Designing a minibinder against a Qipengyuania PilZ domain-containing protein

The target was a PilZ domain-containing protein from Qipengyuania, or possibly one domain of it: MTLQQRTFDRAASNLVIDCIVLRRRERAILCDISASGCRMELFDGFVQLGSTIIFELDERLAFAGEVVWTRGGEAGVQFTKPLPASIMTALEM

The starting binder was: HLNLSPKEAKKLIKKIVKEAEKELSKIAKKGDFDAYVEAQKKYVKLVKKTFGKKAQKKAKRKLSKVFRKANRELRRVRREQKKAAAQ

Predicted structure:
């Protein structure tokens, strides 16, 4: 049974999104995404394990997560809570 | 969304994906980040409104591959622009 896979169904996205890392505004690629997390990379630079990342869709819609693994230029991010429907809709999921 | 046969949906998906590839590459060559993000959103919305769930999933998968390629082009252009600005 792949309950975790159904809970974390990931979709390839490759949408570009703004984020804040260590109080700096950066641009990220959401390589793939689910309600619980994403695989991402920055256009410039790298994130570190344990870092908090705040993703911004616009001035009112944001979501946050923690880097739980890194691999090359990519990072796995676990969101602080599952993304609500409003965020999923804004990501066109 | 449209009521399309599987064959019609496949044909329309190819057309939309081809248009997205052209538009995103054109914008990426300018290094216009804001226009690029808006174009990505536009094509995802178009797919969502045009196709039923099964065809929509297929279209989004193909569109994400176009985005991956165009993202690399945008990243290359941005790196070249940063190099020029630093000189």

All structures and outcomes here came from computation, and none was measured in an experiment.

Trial 1. R75L, in the binder's third helix, came out ahead of the starting design in the prediction. Arginine had made a salt bridge with target E41 and hydrogen bonds to the backbone of L42 and F43. Leucine kept only the packing against F43, so a nonpolar neighbour may have suited that ring better. Elsewhere, binder V44, K60 and L63 met target M93, while some contacts with target E92 and A12 disappeared. This design became the reference, on which the next replacements were made.

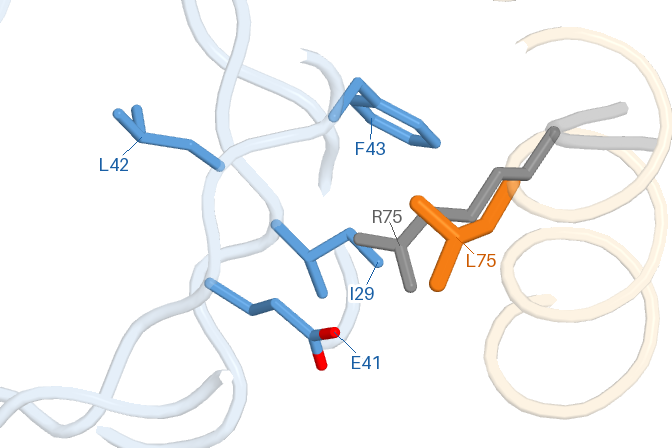
R75L beside target I29, E41, L42 and F43, with the old side chain in gray, the new one in orange and target residues in blue. Dashes in these pictures mark polar contacts in a single prediction; the description keeps to bonds found in a majority of the models.

Trial 2. N71M, a turn earlier in that helix, came out far behind in the prediction. Asparagine had hydrogen-bonded to the backbone of target N14 and rested against I29. With methionine, the binder could not be placed reliably, perhaps because the longer side chain did not fit.

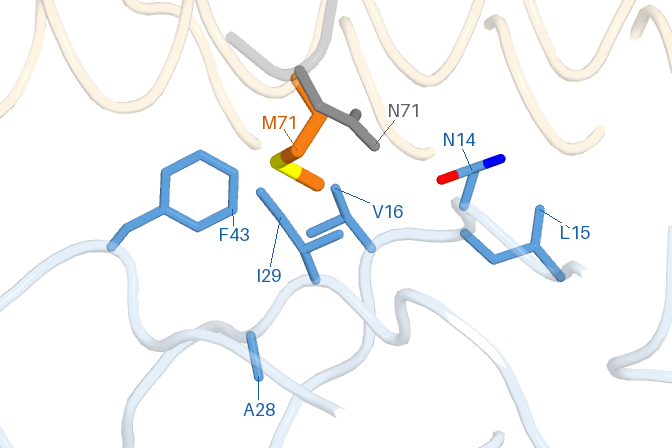
N71M overlaid on the reference pose, near target N14, V16 and I29.

Trial 3. With Q40Y, in the second helix, the design fell far behind the reference. Glutamine had hydrogen-bonded to the backbone of target N14 and V16 while touching L15. The variant gave no dependable complex. An amide can both donate and accept hydrogen bonds along a strand, an arrangement that bulky tyrosine probably could not reproduce.

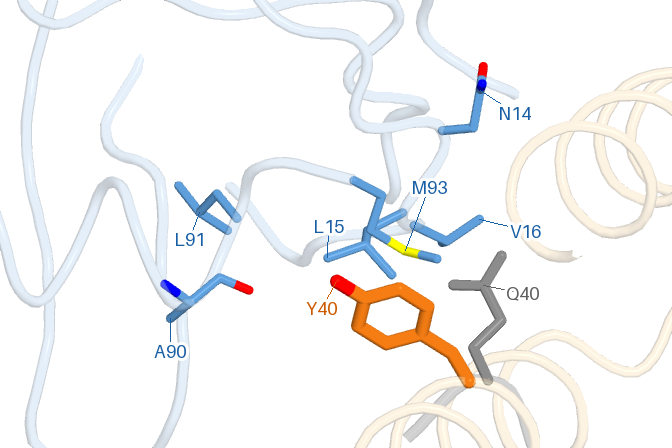
Q40Y overlaid on the reference pose, near target N14, L15, V16 and M93.

Trial 4. L75A, in the third helix, came out behind. Alanine still touched target F43, but the binder's new contacts with target M93 gave way to the earlier ones with E92 and A12. Leucine's advantage therefore seemed to involve its larger nonpolar surface, beyond simply removing arginine.

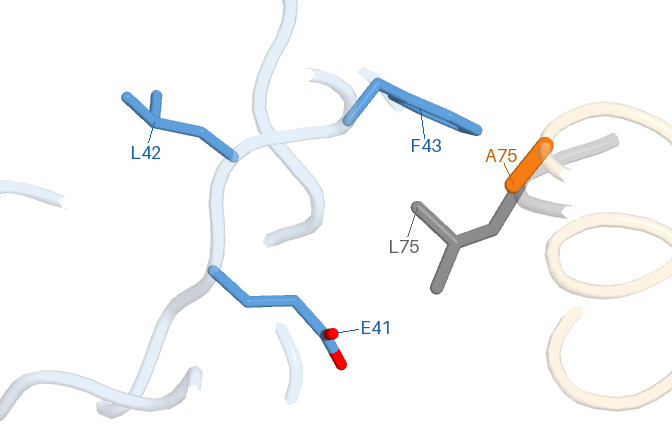
L75A beside target E41, L42 and F43.

Trial 5. The prediction put Q40F+K60A, in the second and third helices, far behind, with no trustworthy placement. Phenylalanine could not supply glutamine's hydrogen bonds, and alanine removed a lysine that had reached target M93 and the backbone of E92. The earlier tyrosine result made position 40 a likely contributor, but the two effects were not separated.

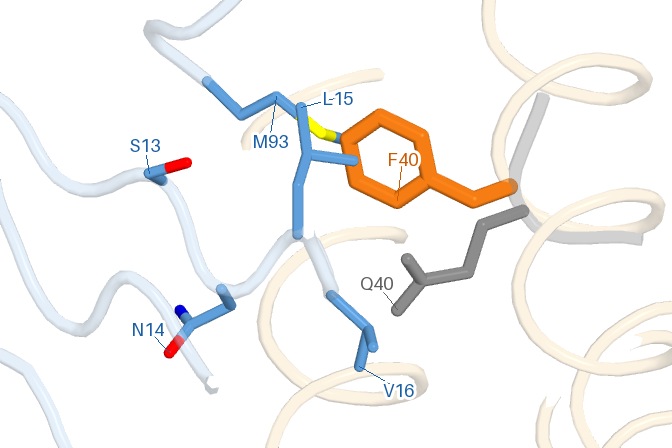
Q40F overlaid on the reference pose, near target N14, L15 and V16.

Trial 6. D34P+F67I, spanning the same two helices, also landed far behind. Binder D34 had formed a salt bridge with target R27, and binder F67 had lain against target N14, L15 and M93. The variant's position was uncertain. Proline removed a charge and isoleucine a broad ring, and either loss could have mattered.

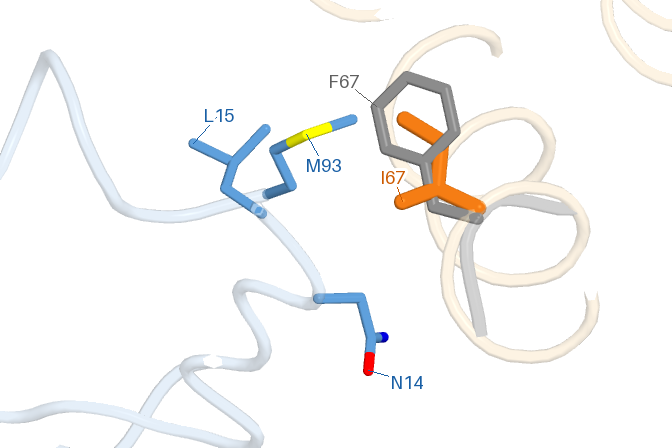
F67I overlaid on the reference pose, near target N14, L15 and M93.

Trial 7. K48V, in the second helix, came out about level and was not kept. The lysine had already lost its salt bridge to target E92 in the first trial, and valine found no lasting partner either, which probably explained the indifference. Binder K60 also stopped packing against target M93, at no evident cost.

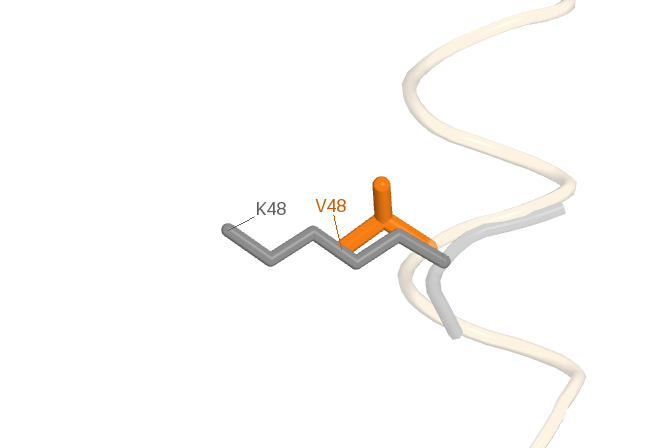
K48V, with no target residue close enough to be drawn.

Trial 8. Q40M, also in the second helix, finished far behind in the prediction, and no reliable complex emerged. Methionine is flexible and close to glutamine in size, but has no amide. This suggested that bulk alone was not the trouble at position 40, and that the hydrogen bonds to the target's backbone mattered.

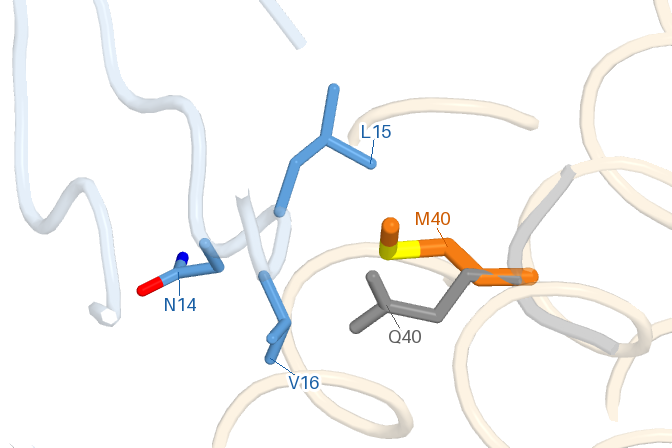
Q40M overlaid on the reference pose, near target N14, L15 and V16.

Trial 9. S64F, in the third helix, came out far behind. Serine had hydrogen-bonded to target N14 and the backbone of S13, and had touched M93. Phenylalanine retained only the bond from its own backbone to N14, while nearby binder residues traded contacts with target M93 for E92. A large ring without a hydroxyl seemed poorly suited to this polar spot.

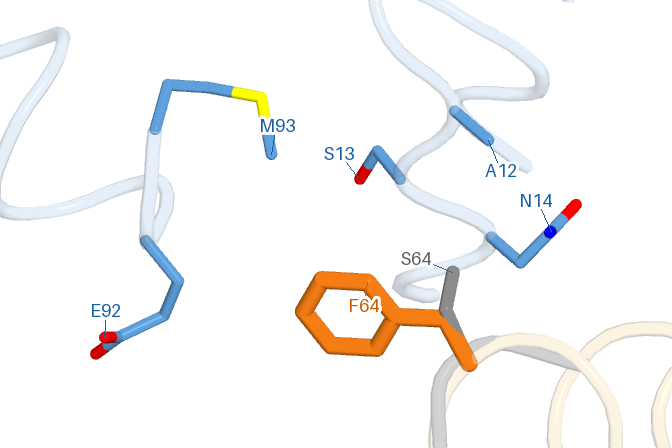
S64F beside target S13, N14, E92 and M93.

Trial 10. R78H, further along the third helix, ran about even with the reference and was set aside. Arginine's salt bridge with target D44 became a hydrogen bond, and histidine leaned against target F43 as well as D44. The added packing may have offset the lost charge pairing.

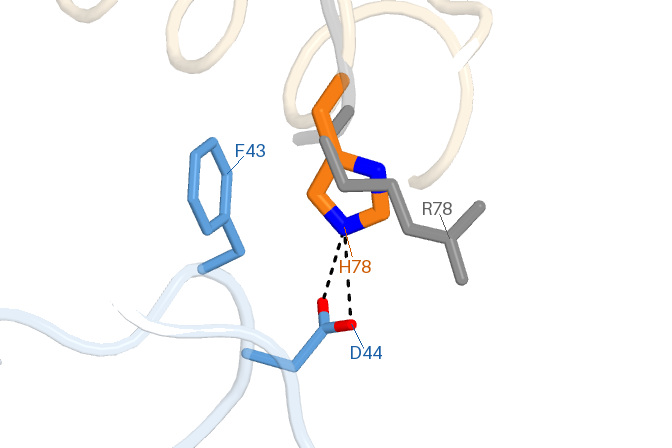
R78H beside target F43 and D44.

Trial 11. S64A, in the third helix, left the design far behind in the prediction. Alanine sat against target A12 and S13 and kept the backbone bond to N14, but lost serine's other hydrogen bonds and its contact with target M93. Since both a small and a large replacement had fared badly, the hydroxyl itself appeared important.

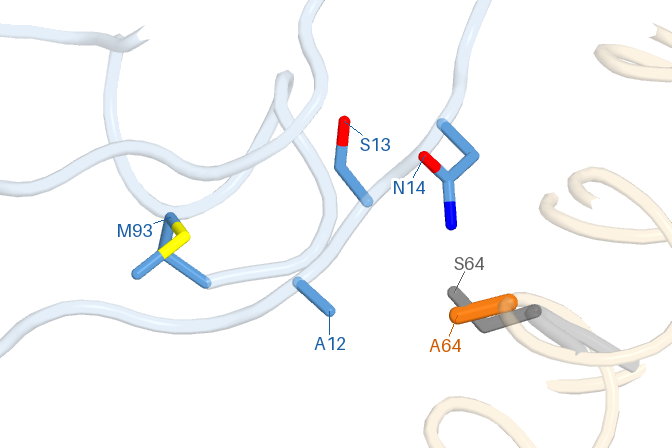
S64A beside target A12, S13, N14 and M93.

Trial 12. F33Y+Y36K, both in the second helix, came out far behind. Binder F33 had rested on target R27 and F43, and binder Y36 on target V16. Bringing a hydroxyl and a charge to these packing sites may have been costly, but without a credible pose or separate tests, neither could be singled out.

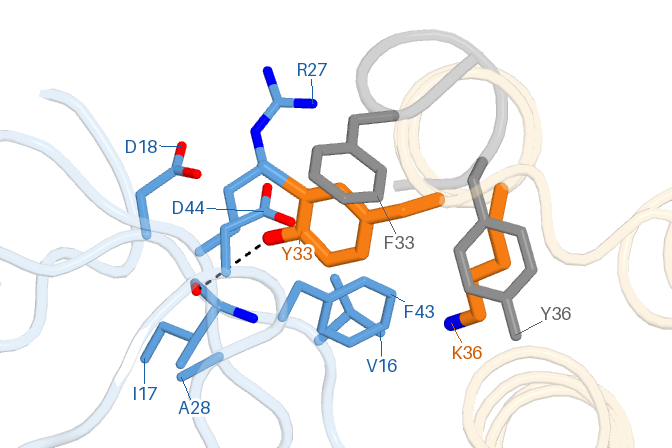
F33Y+Y36K near target V16, R27 and F43.

Trial 13. With V44D+S64G, in the second and third helices, the design dropped far behind and had no well-defined placement. Both original residues had touched target M93. Aspartate introduced a charge at a nonpolar contact, while glycine removed serine's hydroxyl and may have loosened the helix. Either could have accounted for the result.

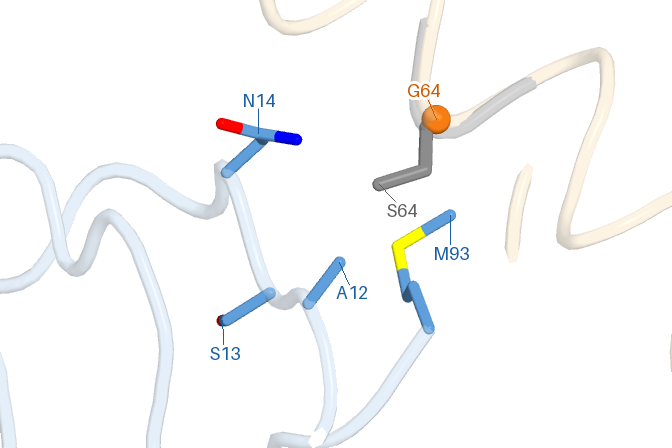
S64G overlaid on the reference pose, near target S13, N14 and M93.

Trial 14. The prediction placed R72Q+R78A, both in the third helix, far behind. The arginines had formed salt bridges with target E41 and D44, respectively, and neither replacement held a steady contact. Withdrawing two partners from this acidic patch was the likely cause, though the share of each remained unknown.

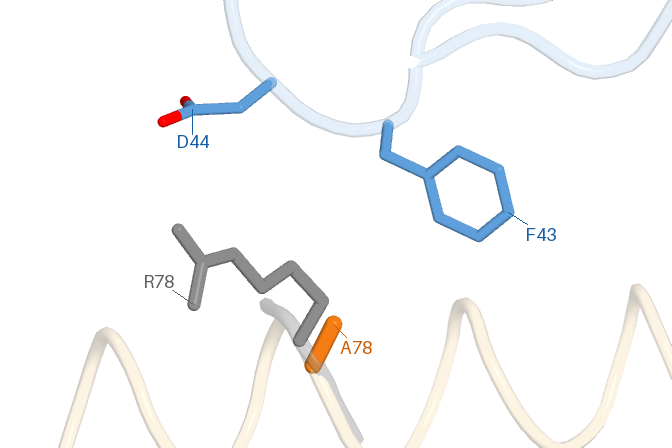
R78A near target F43 and D44.

Trial 15. F33I+R78H, in the second and third helices, came out ahead in the prediction and became the new reference. Isoleucine preserved the packing against target R27 and F43, and histidine again touched F43 and hydrogen-bonded to D44. Binder L75 also reached target E41, and binder R79 bonded to the backbone of target L42. Because R78H alone had been level, the gain seemed to need F33I, by itself or together with histidine. Its unchanged partners did not reveal why.

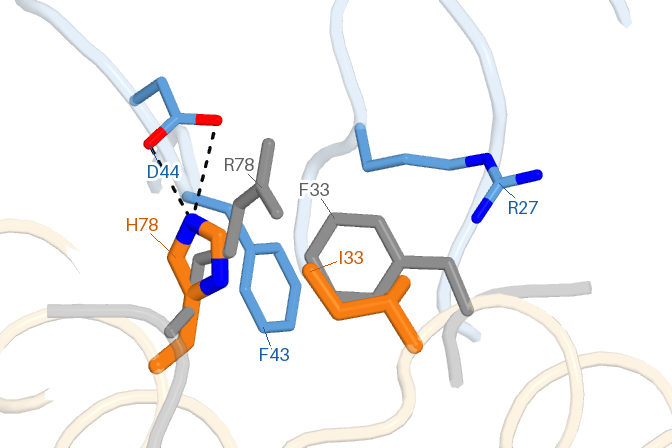
F33I+R78H beside target R27, F43 and D44.

Trial 16. K60V+L63N, in the third helix, fell far behind the new reference. Lysine had only grazed target T89, E92 and M93, whereas leucine had packed against M93. Both replacements touched M93, but binder S64 lost its packing and hydrogen bond there and met target A12. That shift, or a polar asparagine beside methionine, may have been responsible.

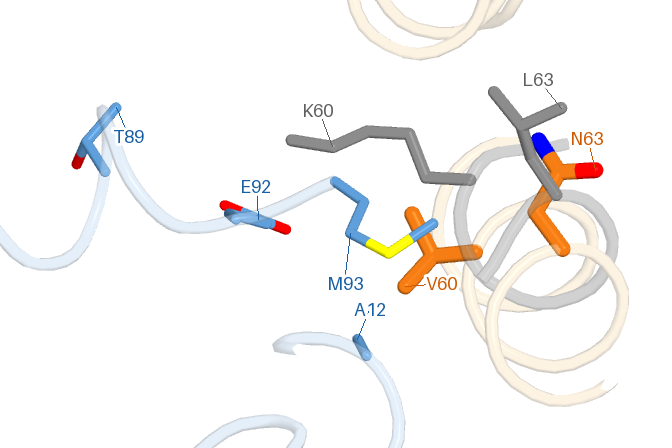
K60V+L63N near target A12, T89, E92 and M93.

Trial 17. N71V, in the third helix, came out roughly level and was not adopted. Valine stayed against target I29 but lost the hydrogen bond to the backbone of N14. Binder Q40 also lost its bond to target N14, while gaining packing against V16. Those two bonds thus seemed dispensable here, and methionine's earlier setback at position 71 looked like a matter of size or shape.

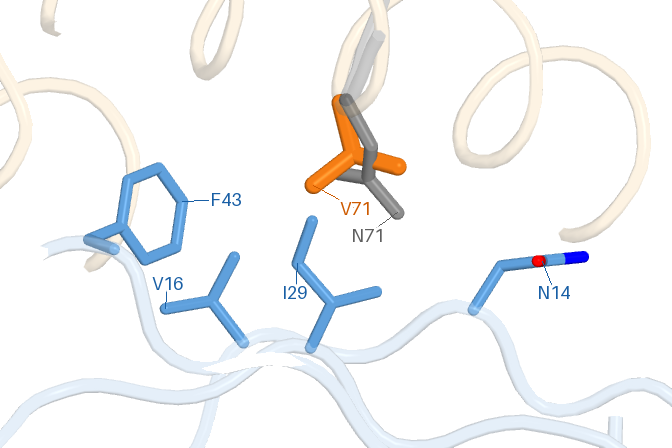
N71V beside target N14, V16, I29 and F43.

The best design carried F33I+R75L+R78H and came out far ahead of the start in the prediction, with a confidently modelled interface. Its sequence was: HLNLSPKEAKKLIKKIVKEAEKELSKIAKKGDIDAYVEAQKKYVKLVKKTFGKKAQKKAKRKLSKVFRKANRELLRVHREQKKAAAQ

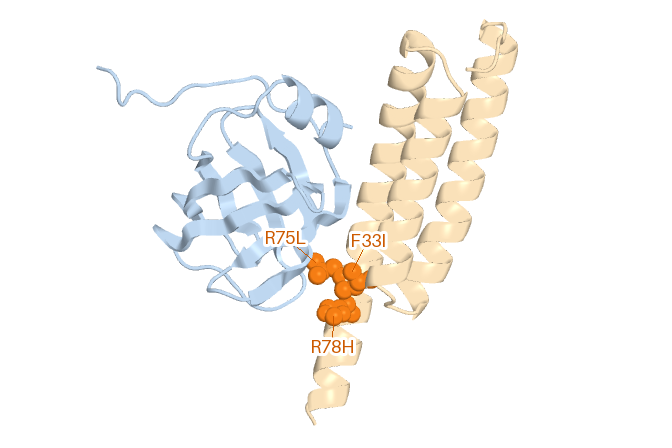
The final complex, with the target in pale blue, the binder in pale orange and the side chains changed from the start as orange spheres.

Overall, the predictions favored specific polar groups along the target's N14 to V16 strand: an amide at binder position 40 and a small, hydroxyl-bearing residue at 64. Aromatic or nonpolar replacements at either fell far behind. Position 71 accepted compact asparagine or valine, but not the longer methionine.

Around this centre, they favored nonpolar packing, with binder Y36 and V37 on target V16, binder V44, L63 and F67 on target M93, and binder I33, L74 and L75 on target F43. Leucine at 75 did better than arginine or alanine. Charged or polar replacements at 36, 44 and 63 looked best avoided, although each was tested only alongside another change.

Finally, the predictions favored keeping partners for the target's charges. Binder D34 faced target R27, binder R72 and R79 faced target E41, and binder H78 and K82 faced target D44. Either arginine or histidine served at 78, whereas giving up the contacts at 72 and 78 together carried a large predicted cost.